A threonine lay at the heart of the site on Ribonuclease P protein component 2 from a Candidatus Woesearchaeota archaeon. It projected from a helix beside a β-strand, offering hydrogen bonds amid nonpolar side chains and flanking lysines.

The target sequence: MAAIKALMPSQREKKRYLAFEAIAEKEFANSIMKLVVREITKFLGELGMAKAGIMIIPTQKNNQGILRIDHKHVNEVKAALTLIKEIDNQQVIVRSLGVSGILNKAQVYTR

The starting 75-residue minibinder: MDFKELLKFDPDETIEEISKIDPKAGEVFKEGLEKEIPDMNYLLHNIKHNIADMEDKDDKRSFLRIFARVVEAAQ

In silico complex, binder last:
């Protein structure tokens, strides 16, 4: 028997969760997420942001974050993170901690 | 971890690693380093860390090509 709905891509979420962290000499007093998203927007532009479907996922640590991204645009967002050189007037390194299609798995990367 | 220790890496070794994945991107990054484009060590360090968590060579190549174009535009 053929599957009644053989095509299920719209039923599988085509999203990825990118966990990242910022490393700097001074601890961040507040979450870096707004500043990171601003820098990504500068790289992608407003149209690119709309296509990427970026959603902020809350995390515990000020220097970490998780973004939900359309799977086709993960590499563009990773590239944007690499371009971030400064947050709060201090040099930073922003790096990926991991990418997963499952939110719970991405959250483990930020623990 | 000392932030300045993260910036102390071998850019030539990193470019060799990149060249094994995408020779054209490796050439662009090598030229950018030789021309002393600002922040090349920082950029290469971040690229190395970001590709380390990728498993698919095609994904790594696509990522590197995006940054090769950024470096070319910075010249």
């Amino acid at each position: 028997m053929a599957a009644i709905k053989a095509l299920m891509p719209s039923q599988r979420e085509k999203k990825r969760y990118l966990a990242f962290e910022a490393i700097a000499e001074k601890e961040f007093a507040n979450s870096i997420m707004k500043l990171v998203v601003r820098e990504i927007t500068k790289f992608l532009g407003e149209l690119g942001m709309a296509k990427a479907g970026i959603m902020i996922i809350p995390t515990q640590k000020n220097n970490q974050g998780i973004l939900r991204i359309d799977h086709k645009h993960v590499n563009e967002v990773k590239a944007a993170l690499t371009l971030i050189k400064e947050i709060d007037n201090q040099q930073v390194i922003v790096r990926s901690l991991g990418v997963s299609g499952i939110l719970n798995k991405a959250q483990v990367y930020t623990r | 971890m000392d932030f300045k220790e993260l910036l102390k890496f071998d850019p030539d070794e990193t470019i060799e690693e990149i060249s094994k994945i995408d020779p054209k991107a490796g050439e662009v990054f090598k030229e950018g380093l030789e021309k002393e484009i600002p922040d090349m060590n920082y950029l290469l360090h971040n690229i190395k860390h970001n590709i380390a968590d990728m498993e698919d060579k095609d994904d790594k190549r696509s990522f590197l090509r995006i940054f090769a174009r950024v470096v070319e535009a910075a010249q």

All structures and binding outcomes here were predicted by computer, not measured. Each design made one replacement in the binder's parent sequence, meaning the best found up to that point.

## Design 1: Tyr42→Lys

The binder's Tyr42, in helix 4, rested against target Lys85 and Ile93 and hydrogen-bonded to the Val92 backbone. Predicted affinity following Tyr42→Lys turned out lower. No reliable binding pose emerged, perhaps because the replacement removed ring packing and put a positive charge near Lys85.

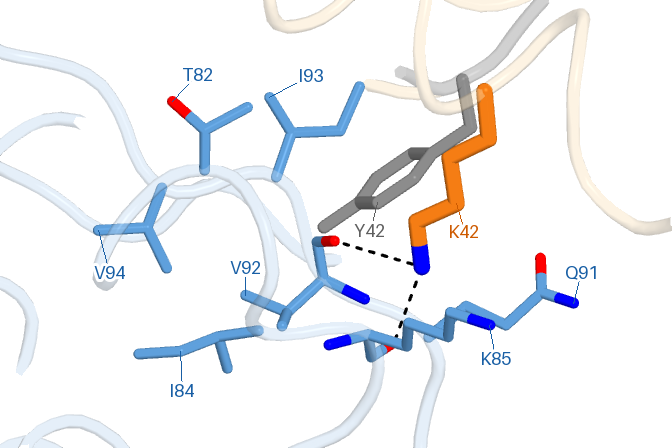
Tyr42→Lys, with the old side chain gray, the new one orange, and target residues including Lys85, Val92 and Ile93 blue. In every panel, a dashed line is a polar contact in that particular model; only those that persist from model to model count as bonds in the text.

## Design 2: Met54→Phe

Met54, in a binder loop, leaned on target Lys78. Introducing Met54→Phe brought a decline in predicted binding. The complex could not be modelled with confidence, but a rigid ring may have suited this spot less than a flexible chain.

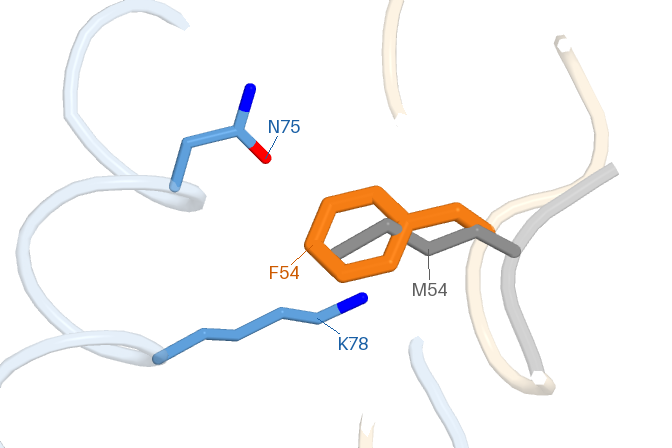
Met54→Phe beside target Asn75 and Lys78.

## Design 3: His45→Arg

His45, in binder helix 4, touched Ile93 on the target strand. The binder bearing His45→Arg was predicted to stick far better than the parent sequence, and the replacement was kept. Arginine touched the same residue, so the contacts did not explain the gain.

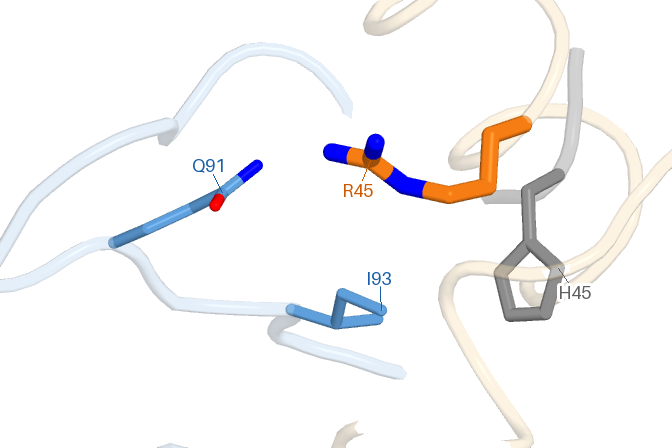
His45→Arg beside target Gln91 and Ile93.

## Design 4: Asn50→Leu

Asn50, also in helix 4, hydrogen-bonded to the target's central Thr82 and the backbone of Val94 and Ser96, while lying against Arg95. Asn50→Leu seemed to leave computed affinity far lower. No dependable pose was found, probably because leucine's side chain could not supply the hydrogen bonds bridging the target's helix and strand.

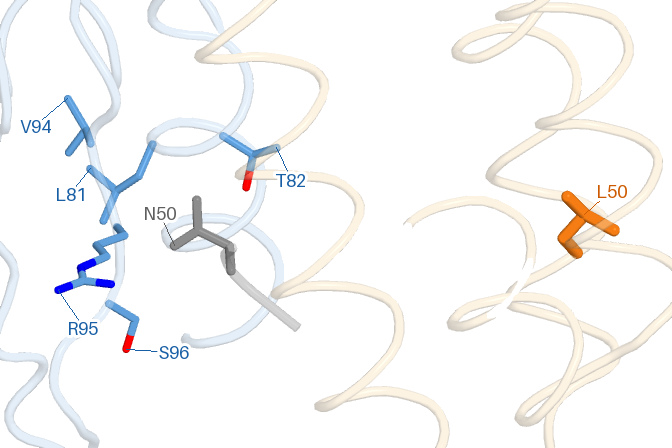
Asn50→Leu laid onto the earlier design's pose, with target Thr82, Val94, Arg95 and Ser96.

## Design 5: Phe67→Val

Phe67, in binder helix 5, covered target Ala79, Thr82 and Leu83. Predicted affinity after Phe67→Val was about unchanged, and phenylalanine stayed. Valine reached only Ala79, and binder Asp53 lost its salt bridge to target Lys78. New packing by the binder's Phe63 and Ile66 may have compensated.

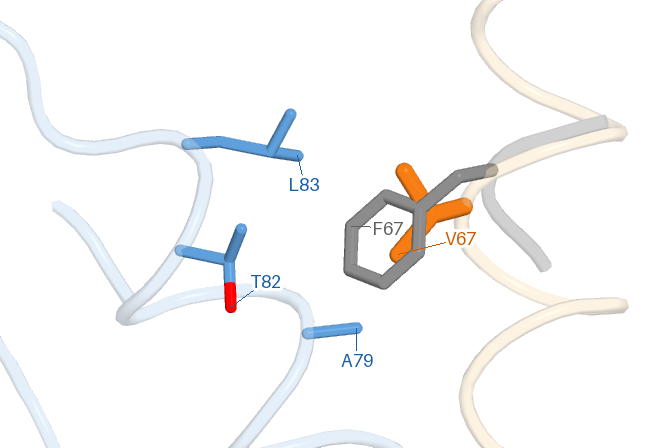
Phe67→Val beside target Ala79, Thr82 and Leu83.

## Design 6: Val70→Arg

Val70, in binder helix 5, had no consistent contact with the target. Modelled affinity following Val70→Arg turned out higher, and arginine joined the parent sequence. It lay against target Leu83, suggesting that the longer side chain spanned a gap that valine could not.

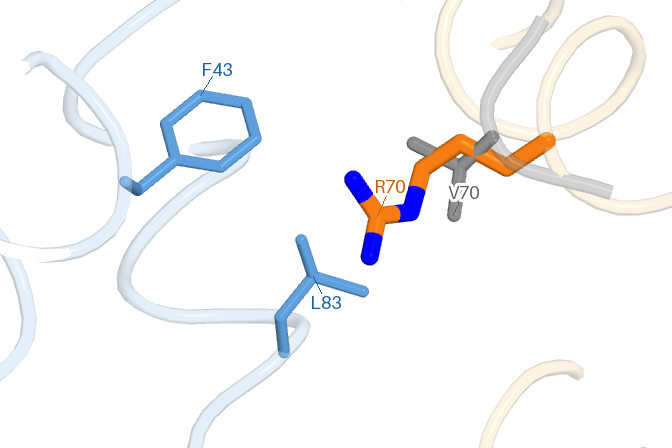
Val70→Arg beside target Phe43 and Leu83.

## Design 7: Met54→Phe

With both arginines in place, the binder's Met54 still rested on target Lys78. Introducing Met54→Phe gave a decline in expected binding. The ring met Asn75 as well as Lys78, but binder Asn50 lost its backbone hydrogen bond to Lys78, hinting that the added bulk disturbed its surroundings.

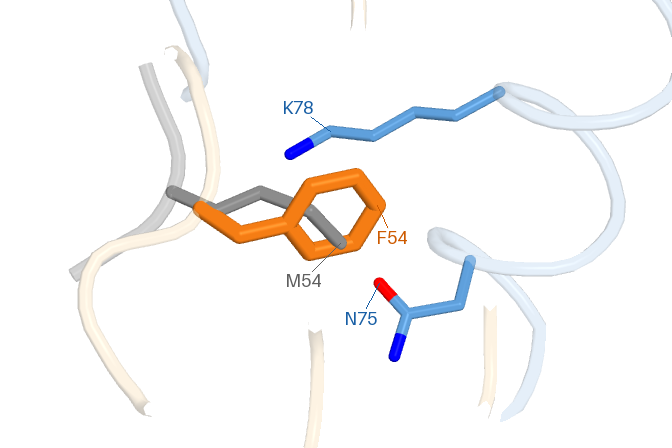
Met54→Phe with target Asn75 and Lys78.

## Design 8: Phe63→Met

Phe63, in binder helix 5, sat against target Lys78 and Ala79. The binder bearing Phe63→Met was predicted to hold far less well than the parent sequence. Methionine kept both contacts and binder Asp59 gained a hydrogen bond to target Asn75, but Asn50's backbone bond to Lys78 disappeared. A flexible chain was probably a poor substitute for the flat ring.

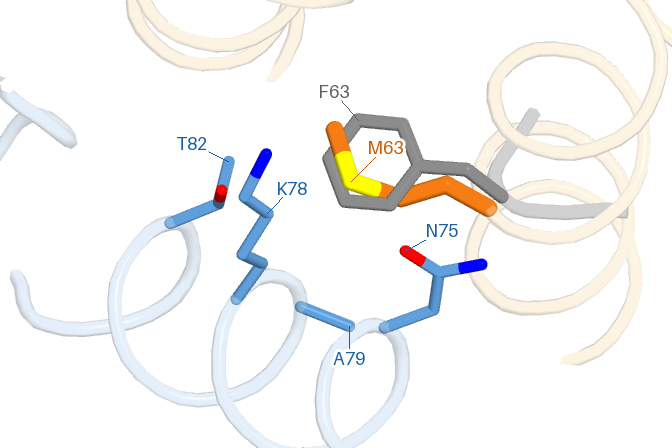
Phe63→Met beside target Asn75, Lys78, Ala79 and Thr82.

## Design 9: Asp39→Ile

Asp39, in a binder loop, formed a salt bridge with target Lys85. Asp39→Ile appeared to leave predicted affinity lower. Isoleucine found no lasting partner on the target, and the missing charge pair was the likely cost.

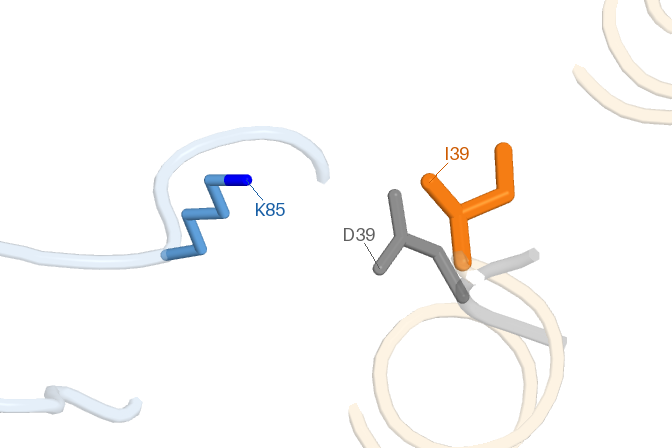
Asp39→Ile beside target Lys85.

## Design 10: Arg45→His

The binder's Arg45 lay against target Ile93. Computed affinity after Arg45→His, a return to the starting residue, was reduced. Histidine still touched Ile93, but Asn50's backbone bond to target Lys78 was lost, so arginine may have helped to seat helix 4.

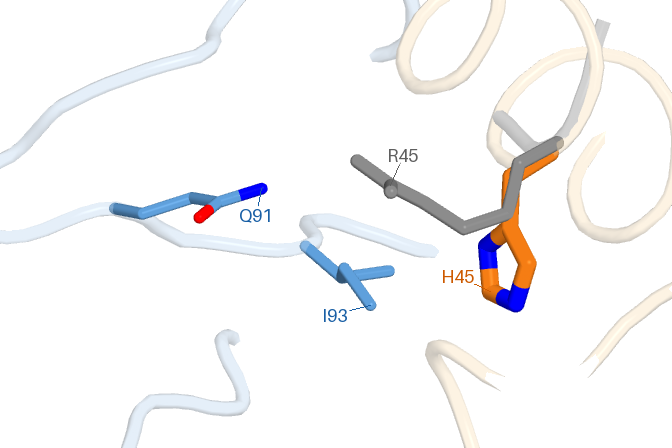
Arg45→His beside target Gln91 and Ile93.

## Design 11: His49→Leu

His49, in binder helix 4, only grazed target Ile93, Arg95 and Ser96. Predicted affinity following His49→Leu turned out higher, and leucine was carried forward. It merely brushed Ile93 and Arg95, but binder Met1 now met target Ile23 and Arg95, and binder Lys4 formed a salt bridge with Glu25. The benefit may therefore have been indirect.

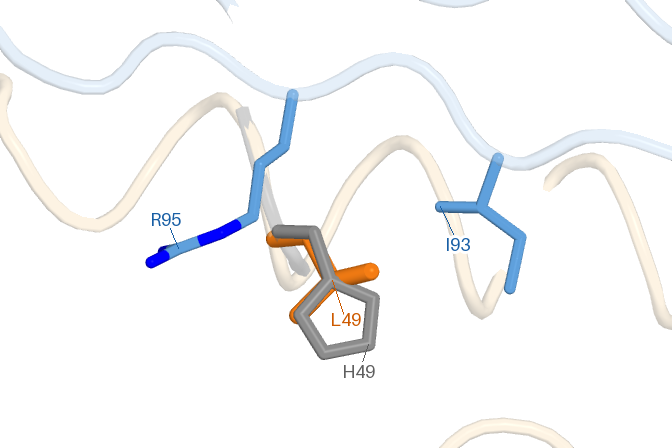
His49→Leu beside target Ile93 and Arg95.

## Design 12: Phe63→Met

In the new parent sequence, Phe63 still contacted target Lys78 and Ala79. Introducing Phe63→Met produced a steep decline in modelled binding. Methionine exchanged Ala79 for Asn75, while binder Tyr42 lost its hold on target Leu83 and Asn50 its backbone bond to Lys78. The ring may thus have steadied the wider interface.

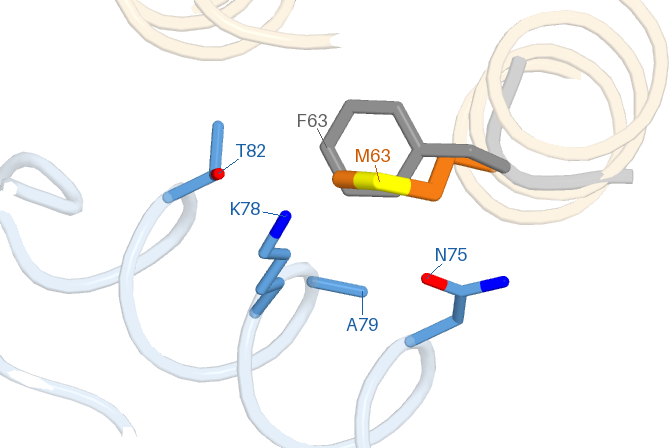
Phe63→Met with target Asn75, Lys78, Ala79 and Thr82.

## Design 13: Met54→Phe

By now the binder's Met54 only skimmed target Asn75 and Lys78. The binder bearing Met54→Phe was predicted to stick far worse than the parent sequence. Phenylalanine pressed on both residues, yet Asn50's backbone bond to Lys78 and Lys4's salt bridge to target Glu25 vanished. Closer local packing apparently came at the expense of polar contacts elsewhere.

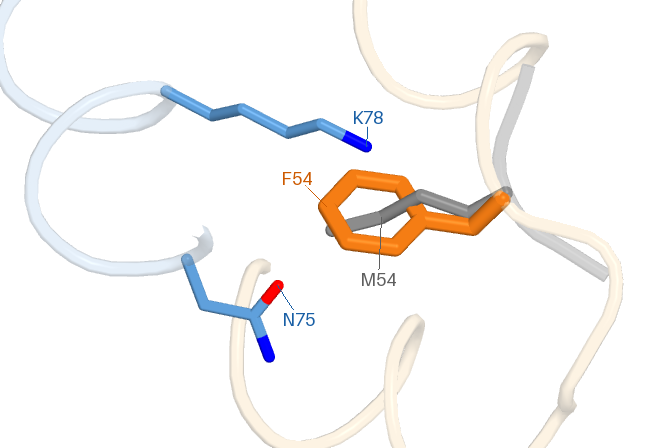
Met54→Phe near target Asn75 and Lys78.

## Design 14: Phe63→Tyr

The ring of binder Phe63 lay on target Lys78 and Ala79. Phe63→Tyr, which added only a hydroxyl, seemed to leave predicted affinity far lower. Tyrosine retained both contacts and hydrogen-bonded to Thr82, so the contacts alone did not explain the loss. Stripping water from the hydroxyl may have cost more than the new bond repaid.

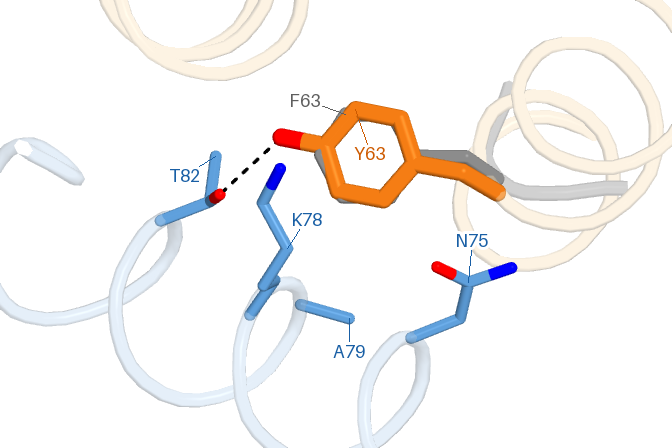
Phe63→Tyr beside target Lys78, Ala79 and Thr82.

## Design 15: Phe67→Ile

The binder's Phe67 spanned target Ala79, Thr82 and Leu83. Expected affinity after Phe67→Ile was roughly unchanged, and the parent sequence stood. Isoleucine missed Leu83, and binder Met1 and Tyr42 lost contacts, but gains by Asp59 and Phe63 possibly restored the balance.

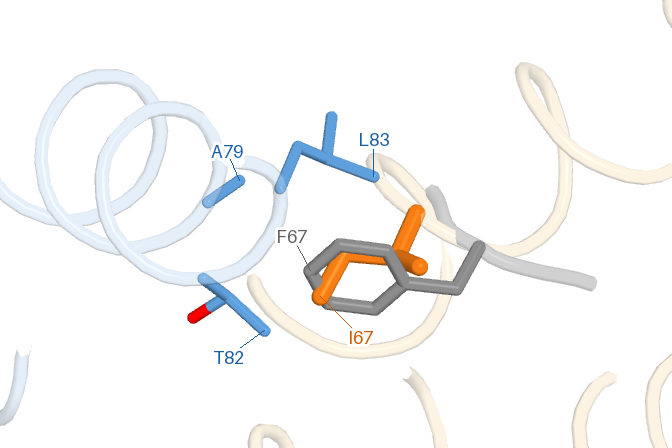
Phe67→Ile beside target Ala79, Thr82 and Leu83.

## Design 16: Asp39→Glu

The binder's Asp39 was paired with target Lys85. Predicted affinity following Asp39→Glu turned out much the same, and aspartate was retained. Although binder Lys4 parted from target Glu25, glutamate preserved the bridge to Lys85, suggesting that charge mattered more here than length.

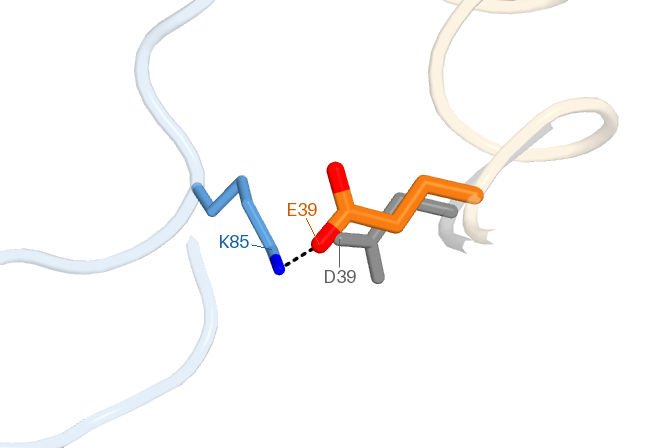
Asp39→Glu beside target Lys85.

## What the predictions favored

The best design combined His45→Arg, His49→Leu and Val70→Arg. Its interface was modelled with confidence, and it was predicted to bind far better than the starting minibinder.

Its sequence: MDFKELLKFDPDETIEEISKIDPKAGEVFKEGLEKEIPDMNYLLRNIKLNIADMEDKDDKRSFLRIFARRVEAAQ

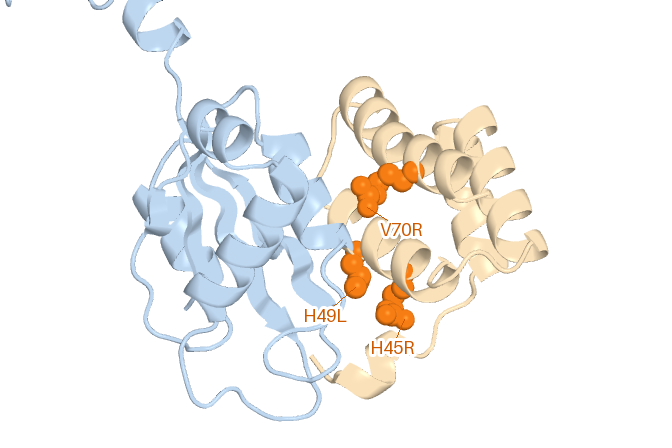
The whole final complex, with the target pale blue, the binder pale orange, and the changed side chains Arg45, Leu49 and Arg70 as orange spheres.

At the center, the predictions favored asparagine at binder position 50, linking target Thr82 to the strand backbone, and phenylalanine at 63, against Lys78 and Ala79. Around these they favored an acid at 39 and tyrosine at 42 near Lys85, arginine at 45 on Ile93, leucine at 49, and a long arginine at 70 reaching Leu83. Position 67 tolerated smaller hydrophobic side chains. The binder's Phe3 and Leu6 covered target Ile23 and Ile93, and its Asn46 and Asp53 added polar links, though none of these four was varied.

The replacements to avoid, by the same predictions, were hydrophobic residues in place of the polar partners at 39 and 50, lysine at 42, phenylalanine in place of the flexible Met54, and either methionine or tyrosine at 63, even where they added a contact.